# Mutating a nanobody against an SLBB domain-containing protein

The target is an SLBB domain-containing protein from Pseudomonadota, possibly a single domain of the full protein.

Target sequence: LGELRTMQVFVMGDAYKPGAYTVSALTTISQAIYYSGGFSESGALRDIQLKRGGQVIRKLDMYDLLLKGDASTDARLLPDDVVLIGSVRDTVSLDGEINRPAIYEVKPGETYKQVVQMAGG

Starting nanobody: EVQLVESGGGLVQPGGSLRLSCAASDYSFSRMLVGWYRQAPGKGREFVAAIDSNGDLEYADSVKGRFTISRDNSKNTVYLQMNSLRAEDTAVYYCAAYRLRGDIKTYWGQGTQVTVSS

Structure prediction before any mutation:
């Protein structure tokens, strides 16, 4: 039996609950968004960036996953990754706007059901 | 609990038109991403069209130019105008609403039958 590994990632920007999350090492962008409660009212479904080391390494459009079941732009996260949810109102946000939010722990076994629900089931 | 009720289905000849409605019981519907899907007998459910709370649209390639999705938040309703209908459009059409804030959840209607036949 293998040990479950966890890591810290961040969901920031116009997320419902922006913050740091202790998650399984298998966690993907879409799952981290799910754990954050999703999008704030201004959250852009089609403007999600994965940042690593301060660089945007991937963009994700939730329409692909939710509407079409296409997970090709979803990706696994690495420690200290930042999932940045943009704003539909395009207000100027401070770059590197990661403050020290509350830490949330997510149990490993809950992830599969939640991802299926986000993908329209 | 959001309840979705589709209406406007029926029997129509090829080349004809129908307008489907998806009415919701809950004001939060206006803040949801709403999509239409269809399922023909023996096939999987396929995406047709979607509209978000800001009016951003998406269509399946097979319906572009023939179908138009719209929403009227004052009536808590999303519409699918289907023109130039073809036999291959025959299916049960379902409305889905995605709550993507807080309690993330997807709601489905019971579906409305569209039959395109001469």
């Amino acid at each position: 039996l293998g040990e479950l590994r966890t890591m810290q990632v961040f969901v920031m920007g116009d997320a419902y609950k922006p913050g740091a999350y202790t998650v399984s090492a298998l966690t993907t962008i879409s799952q981290a968004i799910y754990y954050s409660g999703g999008f704030s009212e201004s959250g852009a479904l089609r403007d999600i960036q994965l940042k690593r080391g301060g660089q945007v390494i991937r963009k994700l459009d939730m329409y692909d996953l939710l509407l079409k079941g296409d997970a090709s732009t979803d990706a696994r996260l690495l420690p200290d990754d930042v999932v940045l949810i943009g704003s539909v109102r395009d207000t100027v946000s401070l770059d590197g706007e990661i403050n020290r939010p509350a830490i949330y722990e997510v149990k490993p076994g809950e992830t599969y059901k939640q991802v299926v629900q986000m993908a329209g089931g | 609990e959001v309840q979705l009720v589709e209406s406007g289905g029926g029997l129509v000849q090829p080349g004809g038109s129908l307008r489907l409605s998806c009415a919701a019981s809950d004001y939060s519907f206006s803040r949801m991403l709403v999509g239409w899907y269809r399922q023909a007998p023996g096939k999987g459910r396929e995406f047709v069209a979607a509209i978000d709370s800001n009016g951003d649209l998406e269509y399946a390639d097979s319906v572009k130019g023939r179908f138009t999705i719209s929403r009227d938040n004052s009536k808590n309703t999303v519409y699918l105008q289907m023109n130039s209908l073809r036999a291959e459009d025959t299916a049960v059409y379902y409305c889905a609403a995605y709550r993507l804030r807080g309690d993330i959840k997807t709601y489905w209607g019971q579906g409305t039958q569209v039959t395109v036949s001469s």

Numbering is sequential along each chain and follows no antibody scheme. The site combines helical target residues, including Y34, Y63, L66, L67 and K68, with loop residues Y16, G37 through G43, L45, R46 and V88.

All structures and binding effects described here are inferred by computation, not observed. Each round mutates the best design so far, called the reference, and is compared with it. Mutations always belong to the binder.

## Round 1: Y98I

In CDR3, Y98 hydrogen-bonds to the target's L66 backbone and packs against its L67. With isoleucine here, predicted affinity decreases. I98 only packs against L66, and in the shifted pose binder L100 and I104 lose contact with target L66 and G37, respectively. Losing the tyrosine's hydrogen bond is a likely cost.

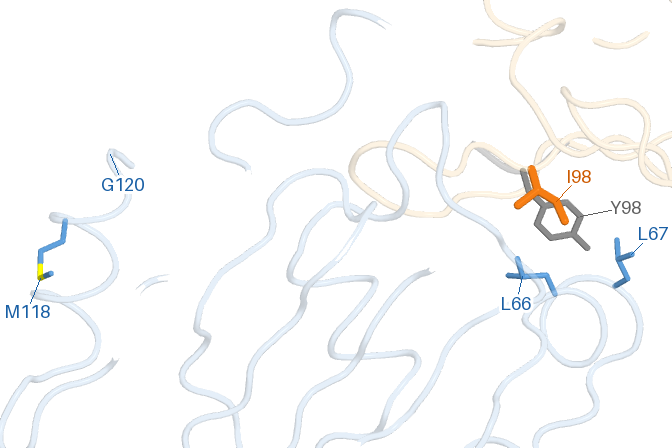
Y98I near target L66 and L67, with the old side chain gray, the new one orange and target residues blue. Dashes in these pictures mark polar contacts in a single prediction; the text follows the consensus of the predictions, so the two can differ.

## Round 2: L100N

CDR3 residue L100 pairs backbone to backbone with target F39 and rests against target L45 and L66. Asparagine is strongly disfavored by the calculation, which finds no reliable binding geometry. A polar amide probably suits this hydrophobic patch poorly.

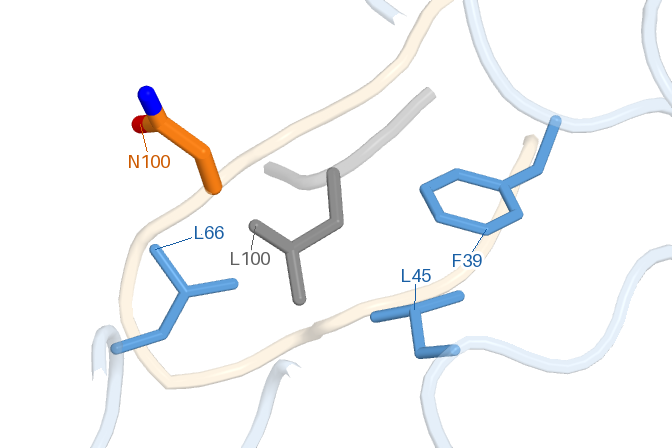
L100N beside target F39, L45 and L66.

## Round 3: Y98N and T106N

Y98 engages target L66 and L67, while T106, also in CDR3, only grazes target Q117. The variant ranks far lower and cannot be placed with confidence. Removing the well-connected tyrosine is the likelier cause, though the mutations are not separated.

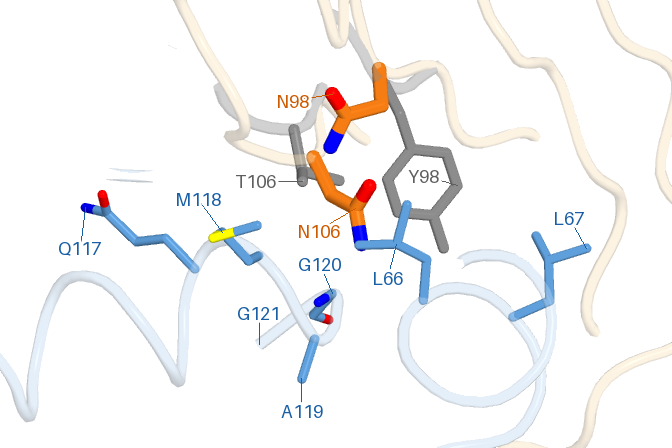
Y98N and T106N overlaid on the reference pose, near target L66, L67 and Q117.

## Round 4: Y98G and G102N

This pair removes the side chain contacting target L66 and L67 and adds one at G102, whose backbone hydrogen-bonds to that of target G37. Predicted affinity falls sharply, and the docking becomes uncertain. Lost packing at 98 or crowding at 102 could be responsible.

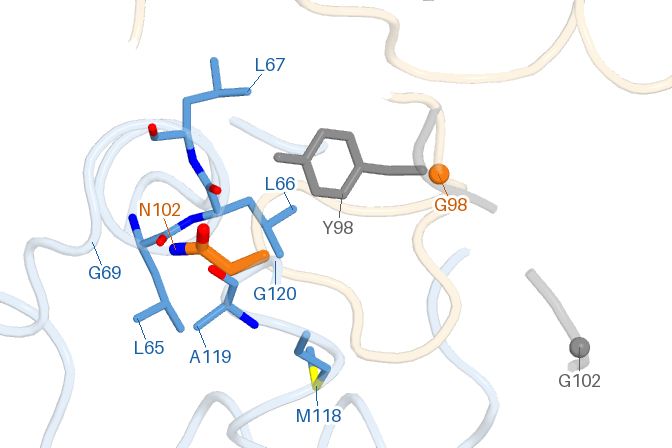
Y98G and G102N overlaid on the reference pose, with target L65, L66 and L67.

## Round 5: Y98F, L100Y and R101L

In CDR3, Y98 and L100 meet target L66 and its hydrophobic neighbors, while R101 lies against target Y16, F39 and E41. The combination is predicted to weaken binding greatly, and no dependable complex emerges. Phenylalanine lacks the tyrosine hydroxyl, but that is only one possible cause.

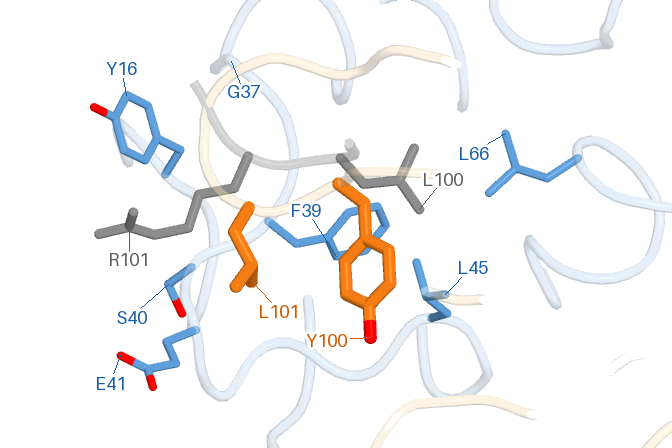
L100Y and R101L near target Y16, F39, E41 and L45.

## Round 6: L33I, E58V and I104V

L33 in CDR1 packs against target L45, Y63 and L67. E58 in CDR2 forms salt bridges with target R46 and K68, and I104 in CDR3 touches target Y34 and G37. Predicted affinity is much lower, with no trustworthy pose. Valine cannot pair with the positive charges, and the other substitutions may also disturb packing.

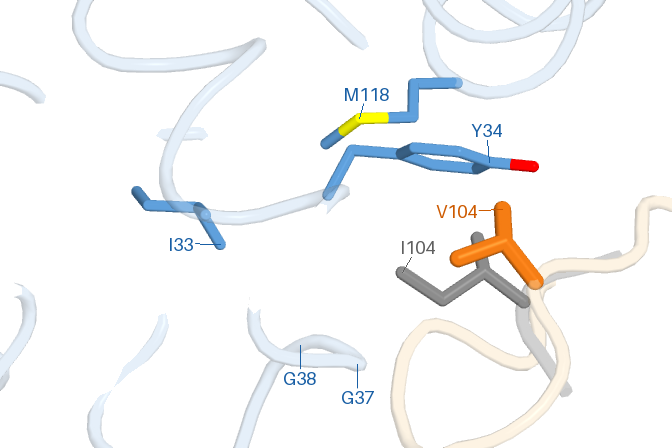
I104V overlaid on the reference pose, beside target Y34, G37 and G38.

## Round 7: R31H, D52E and L100Y

R31 in CDR1 brushes target E41, D52 in CDR2 hydrogen-bonds to target Y63, and L100 contacts target F39, L45 and L66. The variant ranks lower. H31 remains peripheral, E52 keeps the hydrogen bond and adds packing, and Y100 retains its backbone bond but trades packing on L66 for F39. Binder L33, D56 and I104 each lose a contact, suggesting that the longer side chains displace their neighbors.

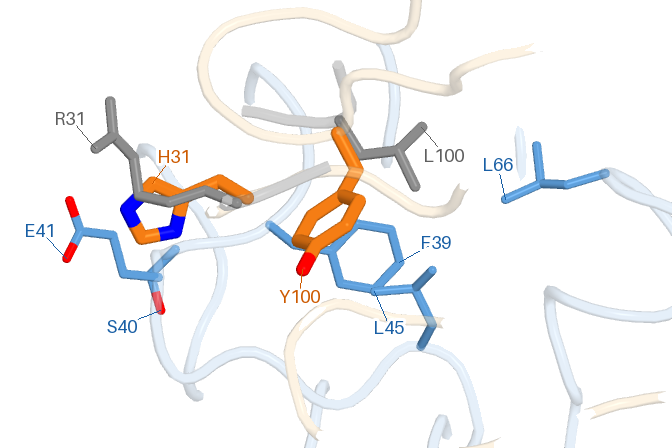
L100Y and R31H near target F39, E41, L45 and L66.

## Round 8: L33A, E58V and L100V

Both leucines pack around target L45, and E58 pairs with target R46 and K68. The calculation strongly disfavors the set and gives no credible placement. Hydrophobic bulk and charge pairing are reduced together, so no single mutation can be blamed.

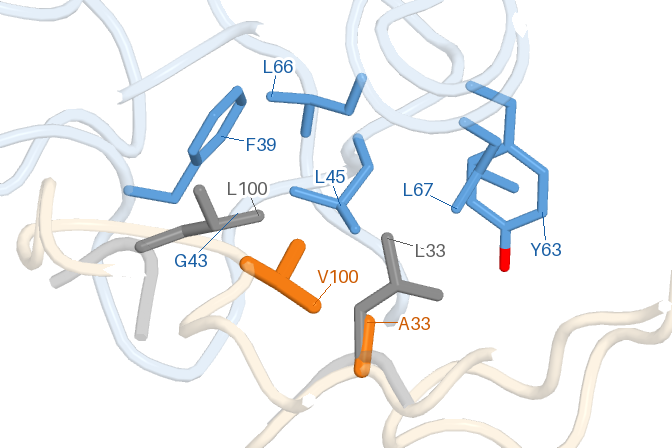
L33A and L100V overlaid on the reference pose, near target L45, Y63, L66 and L67.

## Round 9: N54P and L100A

N54 in CDR2 touches target V88, and L100 lies against target L45 and L66. Predicted affinity decreases steeply, leaving the pose unresolved. Alanine may be too small for the patch, or proline may distort CDR2.

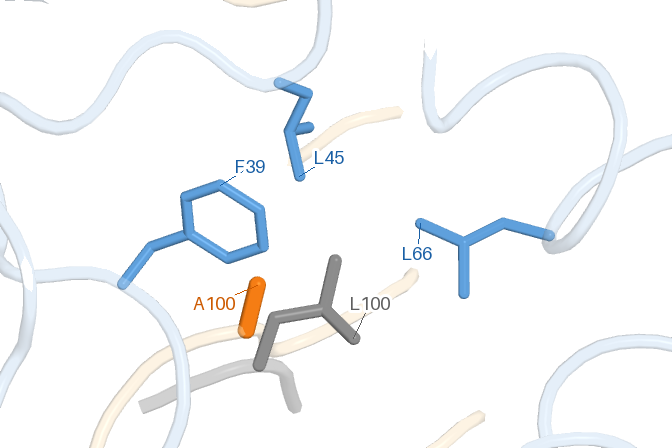
L100A beside target F39, L45 and L66.

## Round 10: N54H, Y98I and R101W

N54 contacts target V88, Y98 contacts target L66 and L67, and R101 spans target Y16, F39 and E41. Together the mutations are predicted to strengthen binding, and the variant becomes the reference.

H54 keeps V88 and adds a hydrogen bond to the target's E41 backbone. I98 packs against L66, and W101 against Y16. Binder L100 exchanges packing on target L66 for F39, while binder L33 and I104 lose target L45 and G37, respectively. Since Y98I alone ranks lower, the gain probably involves the new hydrogen bond, the aromatic contact, or both.

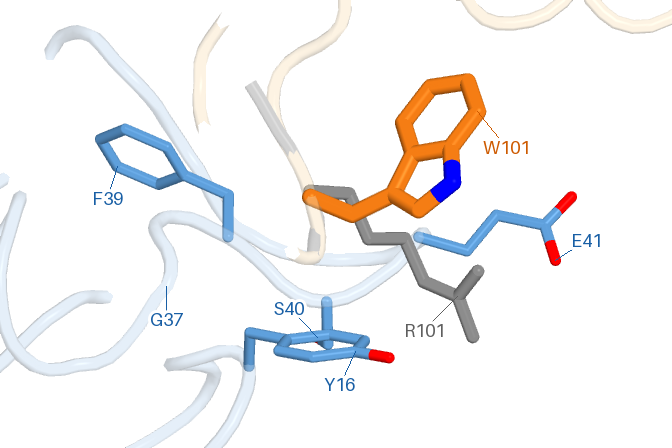
R101W near target Y16, F39 and E41.

## Round 11: L33Y, G102H and D103T

L33 now packs against target Y63 and L67. G102 bonds to the target's G37 backbone, which neighboring D103 only skims. This design ranks far lower and has no well-defined pose. Rings at 33 and 102 may be too large for such close approaches.

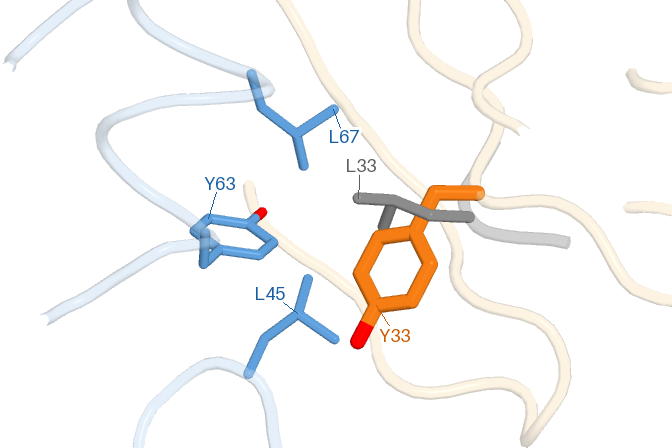
L33Y beside target L45, Y63 and L67.

## Round 12: D52S, H54S and W101R

D52 and H54 hydrogen-bond to target Y63 and E41, respectively, and W101 rests on target Y16. Predicted affinity is lower. Both serines lose these bonds and hardly reach the target. R101 touches Y16, S40 and E41 and, like binder R31, forms a salt bridge with E41. However, binder D56 loses its bridge to target R46, and binder E58 approaches the like-charged target D64. The new charge pairs apparently cannot offset the losses around CDR2.

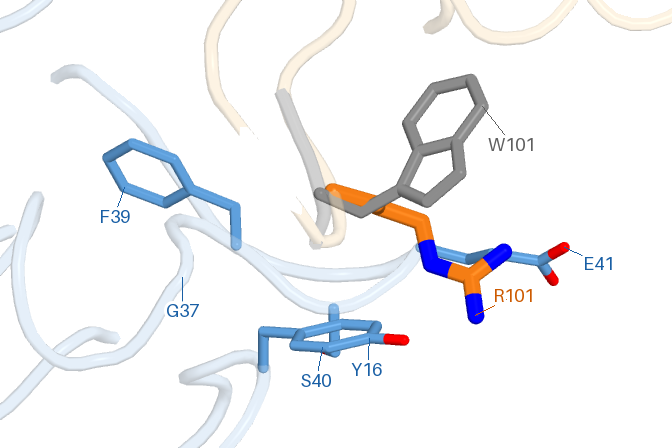
W101R near target Y16, S40 and E41.

## Round 13: D52N

D52 hydrogen-bonds to target Y63. Replacing its carboxylate with an amide is predicted to weaken binding. N52 still packs against the tyrosine but loses the bond. Glutamate keeps that bond and serine does not, so a carboxylate appears to be the better partner.

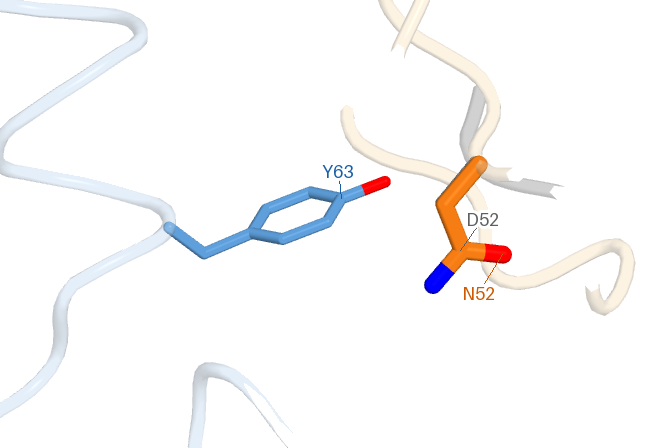
D52N beside target Y63.

## Round 14: L100V

L100 pairs with the target's F39 backbone and packs against F39 and L45. With valine, predicted affinity increases, and the mutation is carried forward. V100 keeps the same contacts, while the pose shifts and binder L33 regains target L45. A compact hydrophobic side chain may let the surfaces settle closer. The decline in round 8 therefore probably reflects the accompanying mutations or the different background.

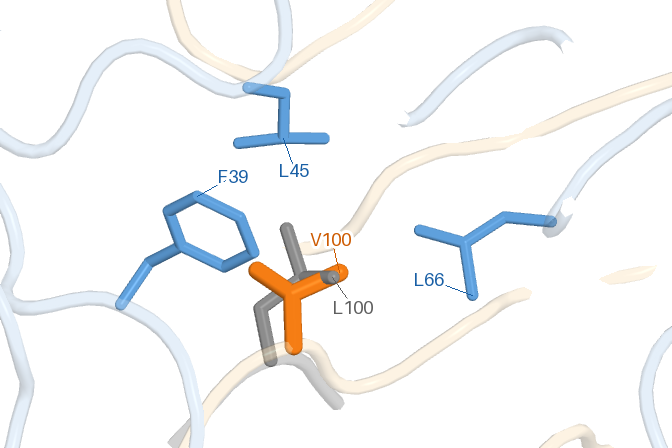
L100V beside target F39, L45 and L66.

## Round 15: L33S and I104V

In the new reference, L33 touches target L45, Y63, L66 and L67, and I104 touches target Y34 and G38. The pair is heavily disfavored by the calculation, with no convincing complex. Serine probably leaves the hydrophobic cluster underfilled, although the shorter valine may contribute.

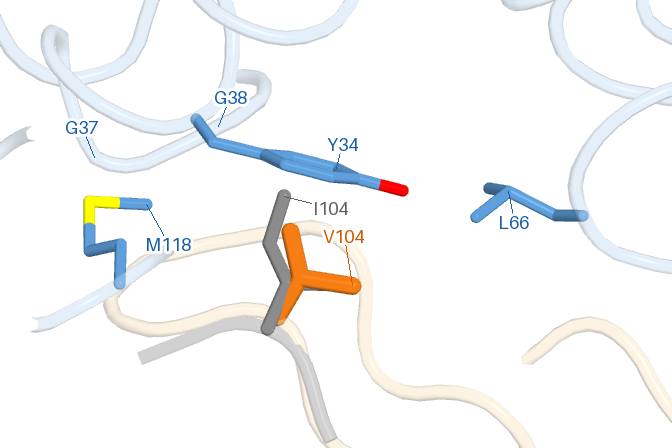
I104V near target Y34, G37 and G38.

## Round 16: L33K, I98V and I104V

L33 occupies that same cluster, I98 packs against target L66, and I104 against target Y34 and G38. Predicted affinity is far lower, and the binder's position is uncertain. Burying a lysine charge would be costly, and both valines offer less packing surface.

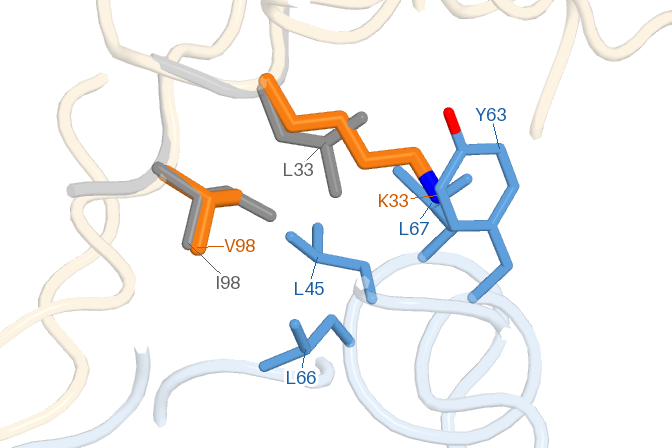
L33K and I98V overlaid on the reference pose, near target L45, Y63, L66 and L67.

## Round 17: G55L and L57F

In CDR2, G55 has no consistent target contact, while L57 hydrogen-bonds through its backbone to target R46. The variant ranks higher and becomes the reference. L55 finds no stable partner, F57 keeps the backbone bond, and the pose shifts so that binder E58 no longer packs against target K68. These contacts do not explain the gain.

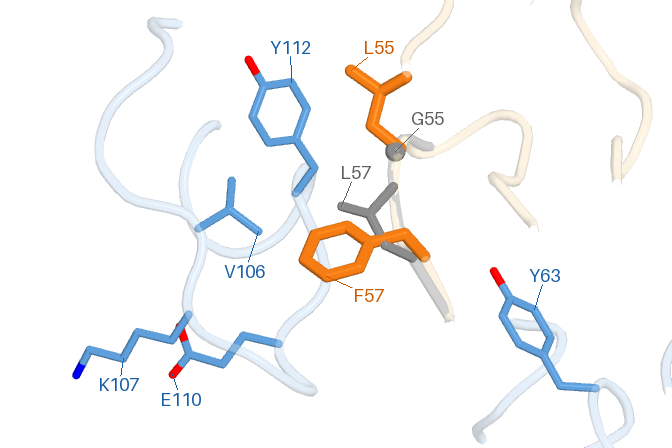
G55L and L57F, with the previous binder overlaid on the new pose, and target Y63, V106, K107, E110 and Y112.

## Round 18: D56P

D56 in CDR2 forms a salt bridge with target R46 and a backbone hydrogen bond to target Y63. Proline is disfavored by the calculation. P56 merely grazes Y63 and the pose moves. Binder L55 gains packing against R46 and Y63, but binder D52 loses its hydrogen bond and binder L33 loses target L45 and L66. Proline, which is rigid and lacks both charge and a backbone NH, probably disrupts this network.

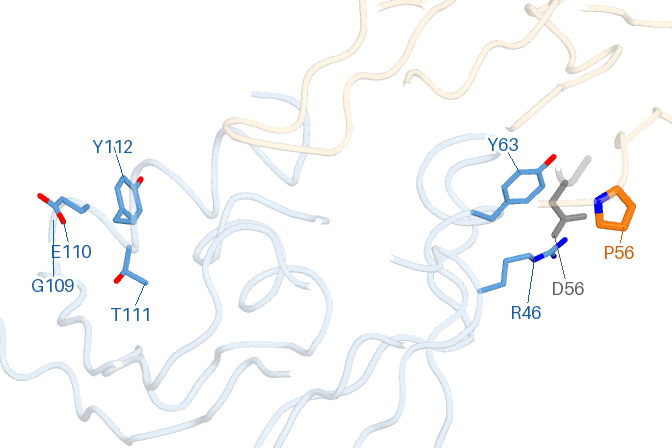
D56P near target R46 and Y63.

## Round 19: R31Q, F57L and W101Y

R31 now packs against target E41, F57 bonds through its backbone to target R46, and W101 lies on target Y16. Predicted affinity decreases greatly. In the shifted pose L57 keeps its bond, but Q31 only brushes E41, and Y101 only brushes Y16, G37 and F39. Looser packing at 31 and 101 is a plausible cause, though neither is tested alone.

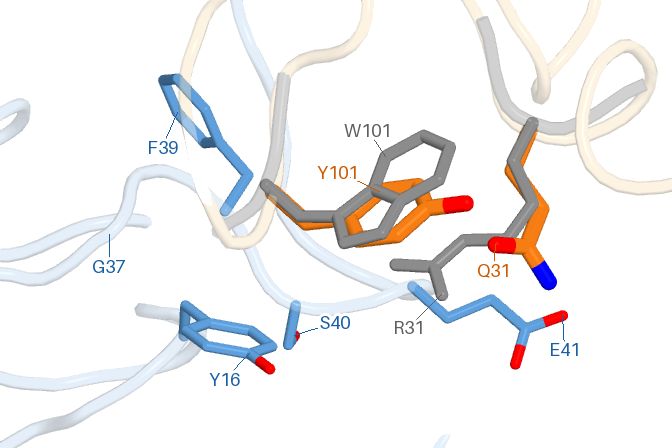
W101Y and R31Q near target Y16, F39 and E41.

## What the predictions favor

The best design comes from round 17 and carries N54H, G55L, L57F, Y98I, L100V and R101W. It ranks far higher than the starting nanobody, and its interface is modelled with confidence.

Final sequence: EVQLVESGGGLVQPGGSLRLSCAASDYSFSRMLVGWYRQAPGKGREFVAAIDSHLDFEYADSVKGRFTISRDNSKNTVYLQMNSLRAEDTAVYYCAAIRVWGDIKTYWGQGTQVTVSS

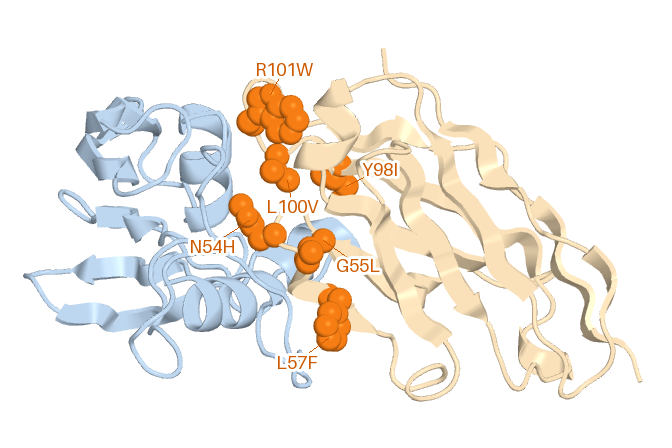
The final complex, with the target pale blue, the binder pale orange and side chains that differ from the start as orange spheres.

The predictions favor moderately sized hydrophobic residues against target F39, L45, Y63, L66 and L67. Valine outranks leucine at binder position 100. Every variant that replaces binder L33 ranks far lower, although each carries other mutations. Framework Y37 and F47 and CDR2 residue A50, never varied, also meet target L67.

Around this core, the calculations favor acidic CDR2 residues: D52 for target Y63, D56 for target R46, and E58 for target R46 and K68. In CDR3, V100 and G102 pair with the backbone of target F39 and G37, while I104 packs against target Y34. Binder H54 near target E41 and W101 on target Y16 are supported only as part of a combination with I98. L55 and F57 are likewise favored only as a pair.

The predictions argue against asparagine at binder position 100 and against losing the carboxylate at 52 or placing proline at 56. Less directly, they discourage small, polar or bulky replacements at 33, removing the charge at 58, adding a side chain at 102, and shortening I104.